# Questions at the interface: a nanobody on a Fido domain

Consider an arginine on a helix of the target, a Fido domain-containing protein. Such a side chain offers a long greasy stem and a positive tip, so it can take an acid, a hydrogen bond or a flat ring. How should a binder use it, and what should surround it? The binder here is a nanobody, and we change it a little at a time, always comparing with the best design so far, the baseline. Every structure here, and every gain, loss or null result, is computed, not measured.

Target, Fido domain-containing protein: MPEGLTLAEVLELHDRQIARYGGSSGLREPGLLESALAQPTQELFGQARYPSVPAQAAAYLYFISRAHAFVDANKRTALNCALVWLALHGLRLTLTPDEVFDLTLQVAQGHFSLGEVIERFEGAT

Starting nanobody: QVQLQESGGGLVQAGGSLRLSCAASGSTFRDFPMGWYRQAPGKQREFVAISFGNRGRYAGSVKGRFTISRDNAKNTVYLQMNSLEPEDTAVYYCNVREGLREYWGQGTQVTVSA

This is the structural model for those sequences.
Amino acid sequence: MPEGLTLAEVLELHDRQIARYGGSSGLREPGLLESALAQPTQELFGQARYPSVPAQAAAYLYFISRAHAFVDANKRTALNCALVWLALHGLRLTLTPDEVFDLTLQVAQGHFSLGEVIERFEGAT
Amino acid sequence: QVQLQESGGGLVQAGGSLRLSCAASGSTFRDFPMGWYRQAPGKQREFVAISFGNRGRYAGSVKGRFTISRDNAKNTVYLQMNSLEPEDTAVYYCNVREGLREYWGQGTQVTVSA
């Protein structure tokens, strides 16, 4: 298993979202972002906290969007991190774009537990 | 419109090497995942390798034999395939993932003879 997404990689993904789709650049809460990035690949007592790759991708979506560390593009960045993580492991999300965008919005609004997001990702990969 | 063009396939004897290239046009894919899949006759398309940033990942069956690299200035990804075996015979497809969008090349045939 490679290490998780790095801060530098996530900042590049965010910059790309701003450049392509607009919004204000800026990282308001760097500590919150770093904390969010530590979660998906965390190990406890030598055991993966999120043992499946889809669960780790769901954790990226959940923790980044909920941390709201950027000025803008928090949802877009969270989704793209999750999708990159799936891609790095040869997986793809089988949901339609409308389903993915709705899920992303609902996660950012606090309408799903992390467990529910994980179930959705595991069922759609 | 994004287009992917593979090249470098061919016929090679077991133990030999080939280098595949995939040039992308119509967009710049710095920091997008780019990689390779393959499909042998009668089988499903399978993951081979992917590059993101300065990192690469490989399917277990090719690890140690294949190396992915990329040249962002040329918008191109490469697959160096060494120690080829007959089981590596397949059509190799280039893949780029741009968020929810996925782009595929037309494929290049690699045939490894015993």

Residues are numbered sequentially along each chain. The arginine is target R20. In the starting design, binder S27, T28, F32 and E98 all meet it. Nearby lie target R16, the acids E9 and E12, and a greasy patch that includes V84, A87 and L88.

## The arginine helix and the loops above it

Problem: How would you characterise the impact of D31Q (CDR1) with G99S (CDR3) on the bound state?

Solution: It is predicted to be essentially unaltered, and the baseline stays. Binder D31 sits near target E12, an unfavourable pairing of like charges; Q31 rests against E12 without that clash. G99 has only slight contact with target N80 and L83, while S99 hydrogen-bonds to N80. Both changes look helpful, so the contacts don't explain the lack of a gain.

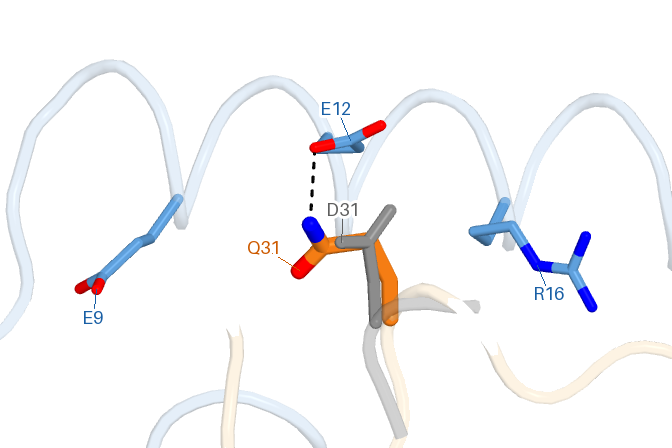
Close-up of D31Q near target E9, E12 and R16, with the old side chain gray, the new one orange and the target's residues blue. Dashes in these pictures mark polar contacts in a single prediction; the text goes by what most predictions agree on, which may be fewer bonds.

Problem: What happens to binding in the variant with T28D (CDR1) and G53L (CDR2)?

Solution: It likely goes up, and this variant becomes the baseline. T28 reaches R20 through its backbone; D28 keeps that bond and adds a salt bridge to target R16. G53 has no steady contact, whereas L53 lies against E9 and E12. Binder D31 also turns from E12 to a salt bridge with R20. An acid facing arginines is a plausible source of the gain, but the two substitutions are not separated.

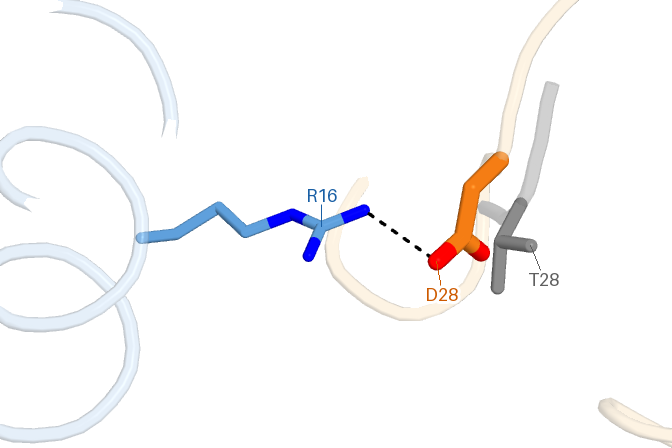
Close-up of T28D beside target R16.

Problem: Is it true, as a colleague thinks, that the variant with R30Y (CDR1) and L53N (CDR2) binds more poorly than the baseline?

Solution: Yes, the prediction agrees with your colleague, and the baseline stays. R30 sits near R16, like charge beside like; Y30 makes no steady contact. N53 still touches E9 but leaves E12. D31 loses its salt bridge with R20 and again sits close to E12, while R55 no longer touches L88. The smaller, polar N53 probably covers less of the surface, though this pair alone cannot assign the loss.

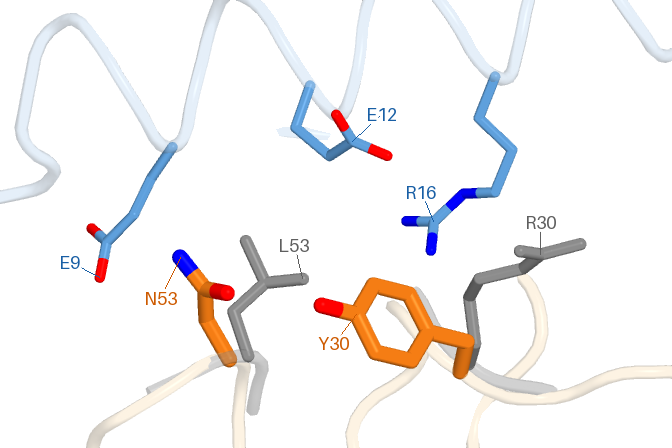
Close-up of L53N and R30Y near target E9, E12 and R16.

## The E9 corner and the CDR2 loop

Problem: True or false: compared with the baseline, R55E with R57K, both in CDR2, changes binding very little.

Solution: False; binding is predicted to deteriorate sharply, and the baseline stays. The R55 side chain bridges E9, hydrogen-bonds to the backbone of E3 and G4, and lies on L88. E55 instead faces E9 with the same charge, so repulsion is a likely contributor. K57 keeps contact with L88 but gives up R57's hydrogen bond to the L88 backbone and its contact with H89.

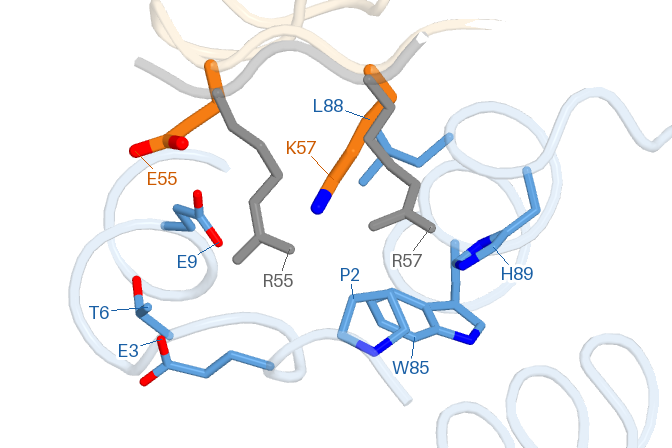
Close-up of R55E and R57K with target P2, E3, T6, E9, W85, L88 and H89.

Problem: Tighter or looser binding after L53N alone?

Solution: Looser, by prediction, and the baseline stays. The contact changes match those seen when R30Y came along: N53 keeps E9 but not E12, D31 trades its R20 salt bridge for a place near E12, and R55 leaves L88. The single substitution is therefore enough for a predicted loss, plausibly because asparagine is less greasy than leucine. What R30Y adds remains unclear.

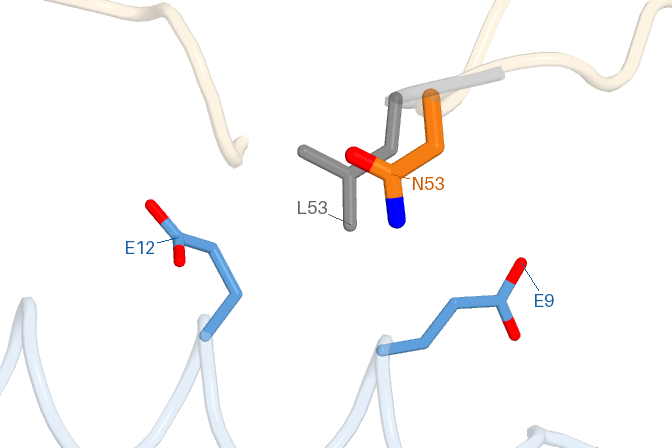
Close-up of L53N beside target E9 and E12.

Problem: How would you characterise the impact of R55I (CDR2) with E102Q (CDR3) on the bound state?

Solution: It is predicted to be destabilised, and the baseline stays. I55 still touches E9 but has no charge or hydrogen bond to offer it, a likely weakness beside an acid. Q102 rests on target R92, where E102 made a salt bridge. R57 gains a hydrogen bond to the E3 backbone, yet P33 leaves V84, F52 leaves L88 and L53 leaves E9. The pair leaves the blame undivided.

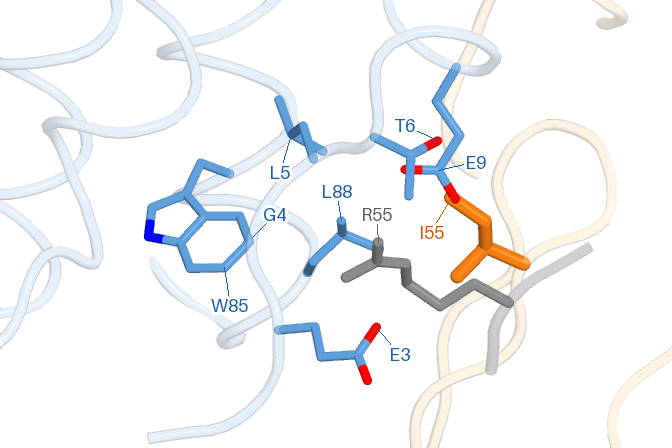
Close-up of R55I with target E3, G4, L5, T6, E9, W85 and L88.

Problem: What happens to binding in the variant with D28T (CDR1) and F52L (CDR2)?

Solution: It likely goes down, and by a lot; the baseline stays. T28 loses the salt bridge to R16 and the backbone bond to R20, keeping only a faint touch on R20. F52 spans E9, L13, V84 and L88, while L52 reaches only V84 and L88. R55 also leaves L88, and R57 loses its bond to the L88 backbone. Lost charge pairing and a smaller side chain may both matter.

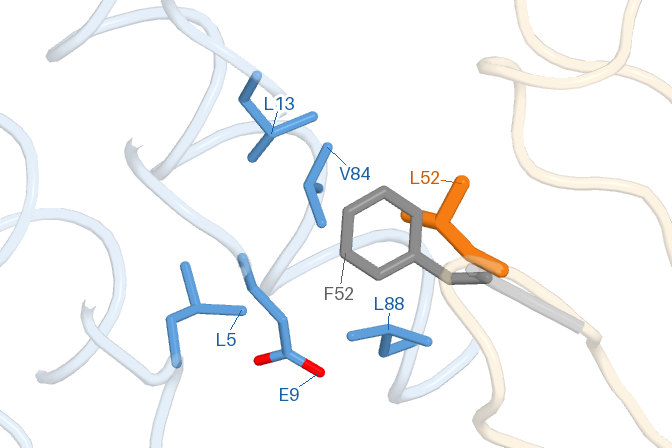
Close-up of F52L with target L5, E9, L13, V84 and L88.

Problem: Is it true, as a colleague thinks, that the variant with L53R and R55L, both in CDR2, binds more poorly than the baseline?

Solution: Yes, and the predicted drop is large; the baseline stays. R53 touches E12 but no longer E9, and L55 touches A8 and E9 without R55's salt bridge or hydrogen bonds. The whole binder shifts. R57 now bonds to the backbone of E3 and G4, and F47 meets L88, but D31 loses R20 and P33 loses V84. Moving the positive charge from 55 to 53 apparently doesn't replace the salt bridge with E9.

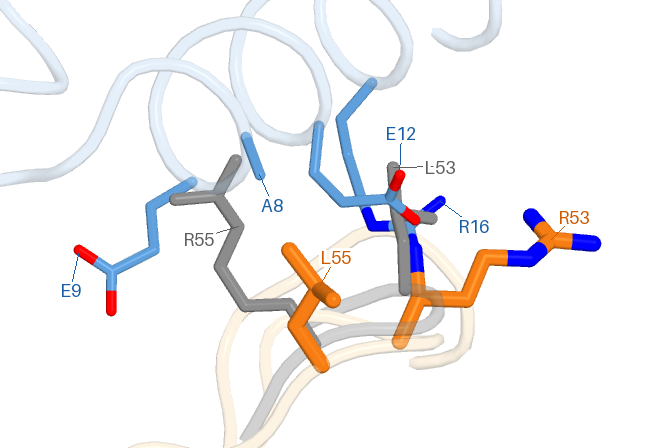
Close-up of R55L and L53R near target A8, E9, E12 and R16, with the old binder laid onto the new pose.

Problem: True or false: compared with the baseline, F32E (CDR1), R55Q (CDR2) and R97F (CDR3) together change binding very little.

Solution: False; binding is predicted to deteriorate greatly, and the baseline stays. E32 gains a salt bridge with R16 in place of F32's contact with R20, but D31 loses its own with R20. Q55 keeps only a hydrogen bond to E9. F97 touches A87 and R92 but drops R97's bond to the L91 backbone. Neutral Q55 cannot replace a salt bridge, one likely part of a loss shared among three changes.

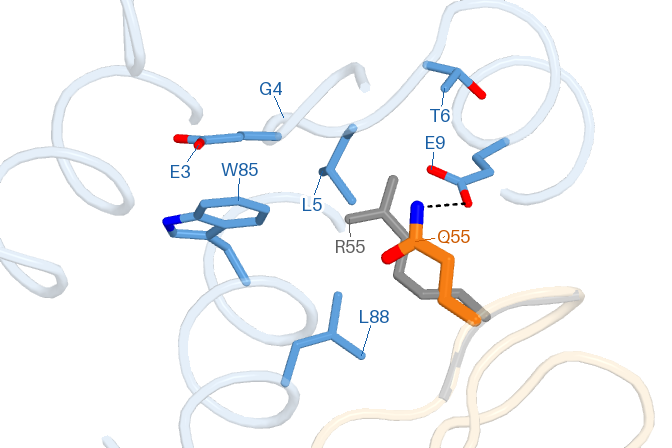
Close-up of R55Q with target E3, G4, L5, T6, E9, W85 and L88.

Problem: Tighter or looser binding after F52S with R55F, both in CDR2?

Solution: Much looser, by prediction, and the baseline stays. S52 merely grazes V84 and L88, and loses E9 and L13. F55 lies on E9 and L88 but has none of R55's polar bonds. R57 also loses the L88 backbone, and L100 leaves F101. The ring has in effect moved from 52 to 55, and a small polar serine probably fills the greasy patch poorly. The shares of the two changes stay unknown.

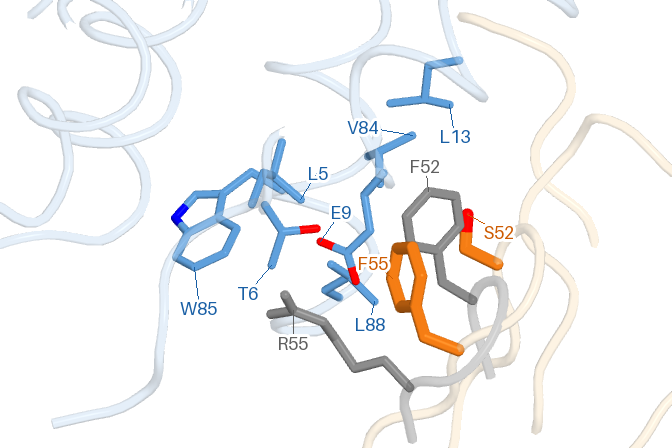
Close-up of R55F and F52S with target L5, T6, E9, L13, V84, W85 and L88.

Problem: How would you characterise the impact of R55N alone on the bound state?

Solution: It is predicted to be destabilised, and the baseline stays. N55 keeps one hydrogen bond to E9 but loses the salt bridge, the bonds to the backbone of E3 and G4, and the contact with L88. R57 loses its bond to the L88 backbone too. Here position 55 stands alone: a shorter, uncharged side chain is probably a poor stand-in for arginine.

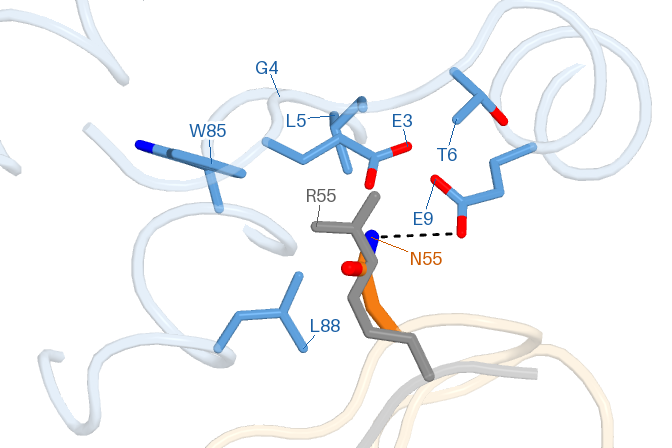
Close-up of R55N with target E3, G4, L5, T6, E9, W85 and L88.

## The greasy groove and the R92 edge

Problem: What happens to binding in the variant with F32W (CDR1) and L100M (CDR3)?

Solution: It likely goes down, and the baseline stays. W32 leaves R20 for N80 and V84. L100 sits among L83, P97, V100 and F101; M100 keeps all but F101. R55 also loses L88. The larger ring at 32 may disturb its neighbours, but the contacts don't show which substitution matters more.

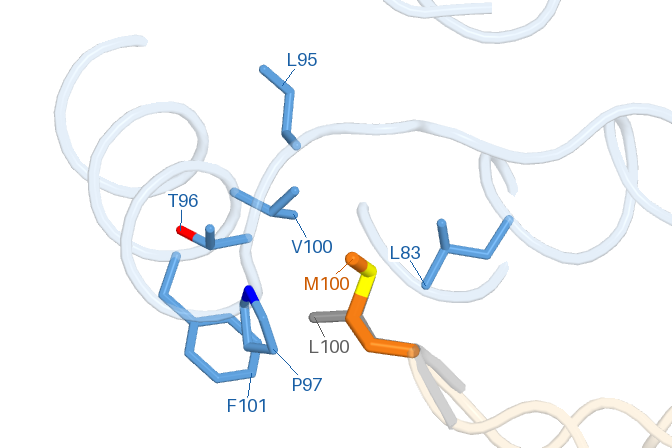
Close-up of L100M with target L83, L95, T96, P97, V100 and F101.

Problem: Is it true, as a colleague thinks, that the E102Q (CDR3) variant binds more poorly than the baseline?

Solution: No, it is predicted to bind more strongly, and it becomes the baseline. That is surprising: E102 makes a salt bridge with R92, and Q102 hardly meets it. L100 also leaves F101, though R97 no longer crowds R92 with like charge. Perhaps stripping water from the E102–R92 pair costs more than the pairing returns. Since E102Q helps alone, R55I is the likely source of the earlier pair's loss.

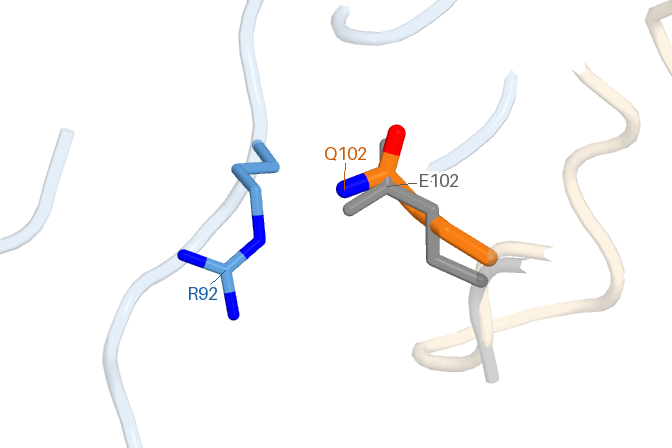
Close-up of E102Q beside target R92.

## CDR1 against R16 and E12

Problem: True or false: compared with the baseline, the CDR1 substitutions R30K, D31A and F32L together change binding very little.

Solution: False; binding is predicted to improve, and this variant becomes the baseline. R30 hardly meets E12, while K30 forms a salt bridge with it. D31 gives up salt bridges with R16 and R20, and A31 rests on E12. L32 lies on R16 instead of R20. S27, the backbone of D28 and the side chain of E98 now all bond to R16, though D28 loses its salt bridge there. Placing a positive charge opposite E12 is a sensible partial reason, but the three changes are not separated.

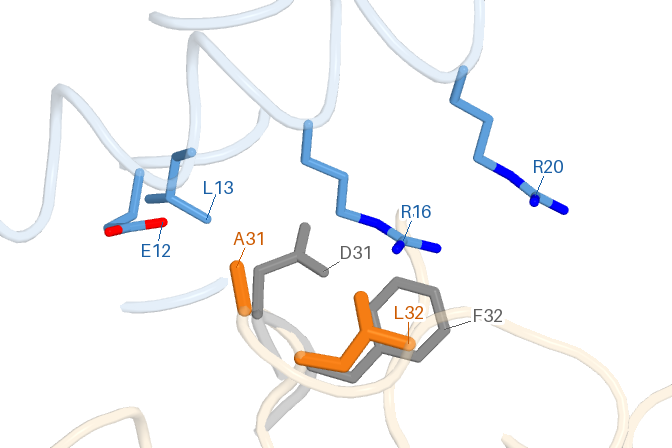
Close-up of D31A and F32L with target E12, L13, R16 and R20.

## The central patch and its flanks

Problem: Tighter or looser binding after F52V (CDR2), R97F and E98D (both CDR3)?

Solution: Much looser, by prediction, and the baseline stays. V52 holds V84 and L88 but not E9 or L13. F97 trades A87 and the L91 backbone for L83. D98 keeps its salt bridge with R20 but loses the one with R16. S27 loses R16 as well, and L100 leaves L83 and P97. Shorter side chains at 52 and 98 plausibly reach less of the target, with no way to divide the loss.

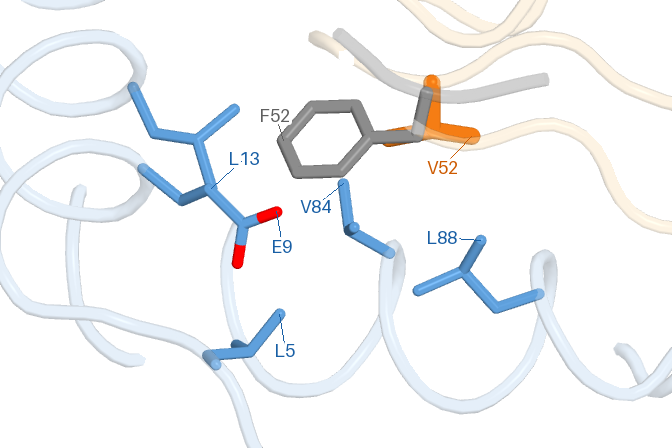
Close-up of F52V with target L5, E9, L13, V84 and L88.

Problem: How would you characterise the impact of L32Y (CDR1) with L100V (CDR3) on the bound state?

Solution: It is predicted to be destabilised, and the baseline stays. Y32 keeps R16 and adds a hydrogen bond to Q17. V100 loses L83 but meets F101, alongside P97 and V100 of the target. A31 moves from E12 to R16, R57 touches P2, and E98 loses its salt bridge with R16. That last loss may outweigh the new bond, though neither substitution can be singled out.

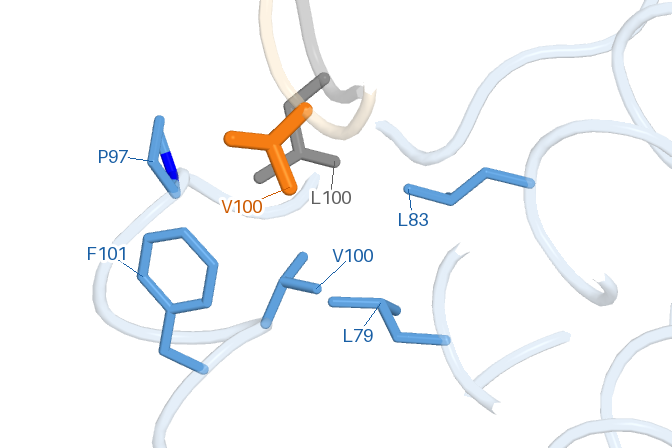
Close-up of L100V with target L79, L83, P97, V100 and F101.

Problem: What happens to binding in the F52W (CDR2) variant?

Solution: It likely stays about where it is, and the baseline stays too. W52 keeps all of F52's partners, E9, L13, V84 and L88, and adds L5. A31, however, leaves E12. Both side chains are large, greasy aromatics, which probably explains why one can stand in for the other.

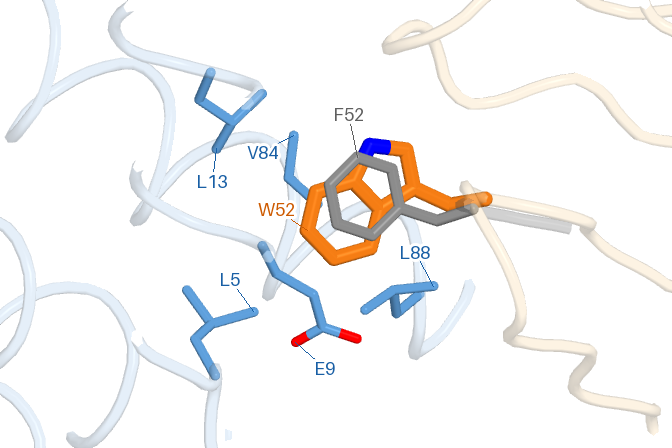
Close-up of F52W with target L5, E9, L13, V84 and L88.

Problem: Is it true, as a colleague thinks, that the variant with L32P (CDR1) and L100M (CDR3) binds more poorly than the baseline?

Solution: Yes, and the predicted drop is large; the baseline stays. P32 only brushes R16, and M100 keeps L83 and V100 but loses P97. D28 gains a salt bridge with R20 and the A31 backbone bonds to R16, but S27 and the D28 backbone lose R16, and K30 loses E12. Proline's rigid ring may force CDR1 to rearrange, though L100M shares the result.

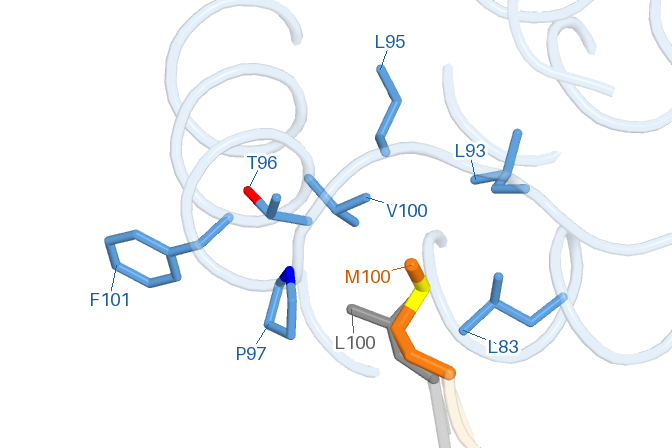
Close-up of L100M with target L83, L93, L95, T96, P97, V100 and F101.

## The assembled interface

The overall best is the last baseline, carrying T28D, R30K, D31A, F32L, G53L and E102Q. It is predicted to bind far better than the starting nanobody, and its modelled interface is confident.

Final nanobody: QVQLQESGGGLVQAGGSLRLSCAASGSDFKALPMGWYRQAPGKQREFVAISFLNRGRYAGSVKGRFTISRDNAKNTVYLQMNSLEPEDTAVYYCNVREGLRQYWGQGTQVTVSA

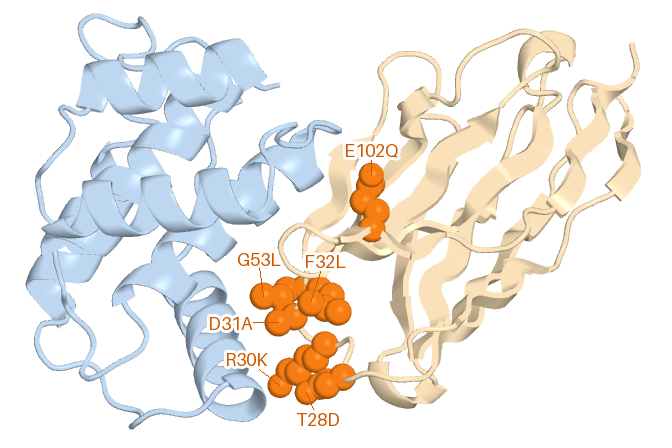
The whole final complex, target pale blue and binder pale orange, with side chains that differ from the start shown as orange spheres.

## What this target wants from a binder

Beside target E9, the predictions favor arginine at 55. Asparagine falls short alone, and glutamate, isoleucine, leucine, glutamine and phenylalanine all appear in weakened variants. The model suggests why: arginine combines charge, hydrogen bonds and contact with L88.

Over L13, V84 and L88, they favor a large aromatic at 52. Tryptophan matches phenylalanine, while leucine, serine and valine appear only in much weaker variants, always with other changes. At 53, leucine is preferred to asparagine; arginine there is unpromising, but was tried only alongside R55L.

Around R16, R20 and E12, the predictions favor matched charge: acids at 28 and 98, and lysine at 30. The support is shared, because none of these was tested alone. Leucine at 32 arrived with lysine 30 and alanine 31, so its own value is uncertain; tyrosine and proline there came with losses, but so did changes at 100.

In the groove of L83, P97 and V100, leucine at 100 is the safer choice, since methionine and valine appear only in weakened pairs. Keeping arginine at 57 and 97 is also favored, again on shared evidence. At 102, glutamine is predicted to beat glutamate alone, a reminder that a visible salt bridge need not pay.

What to avoid, then, is an acid facing E9, a small or polar residue over the central patch, and trust in any contact merely because it can be drawn.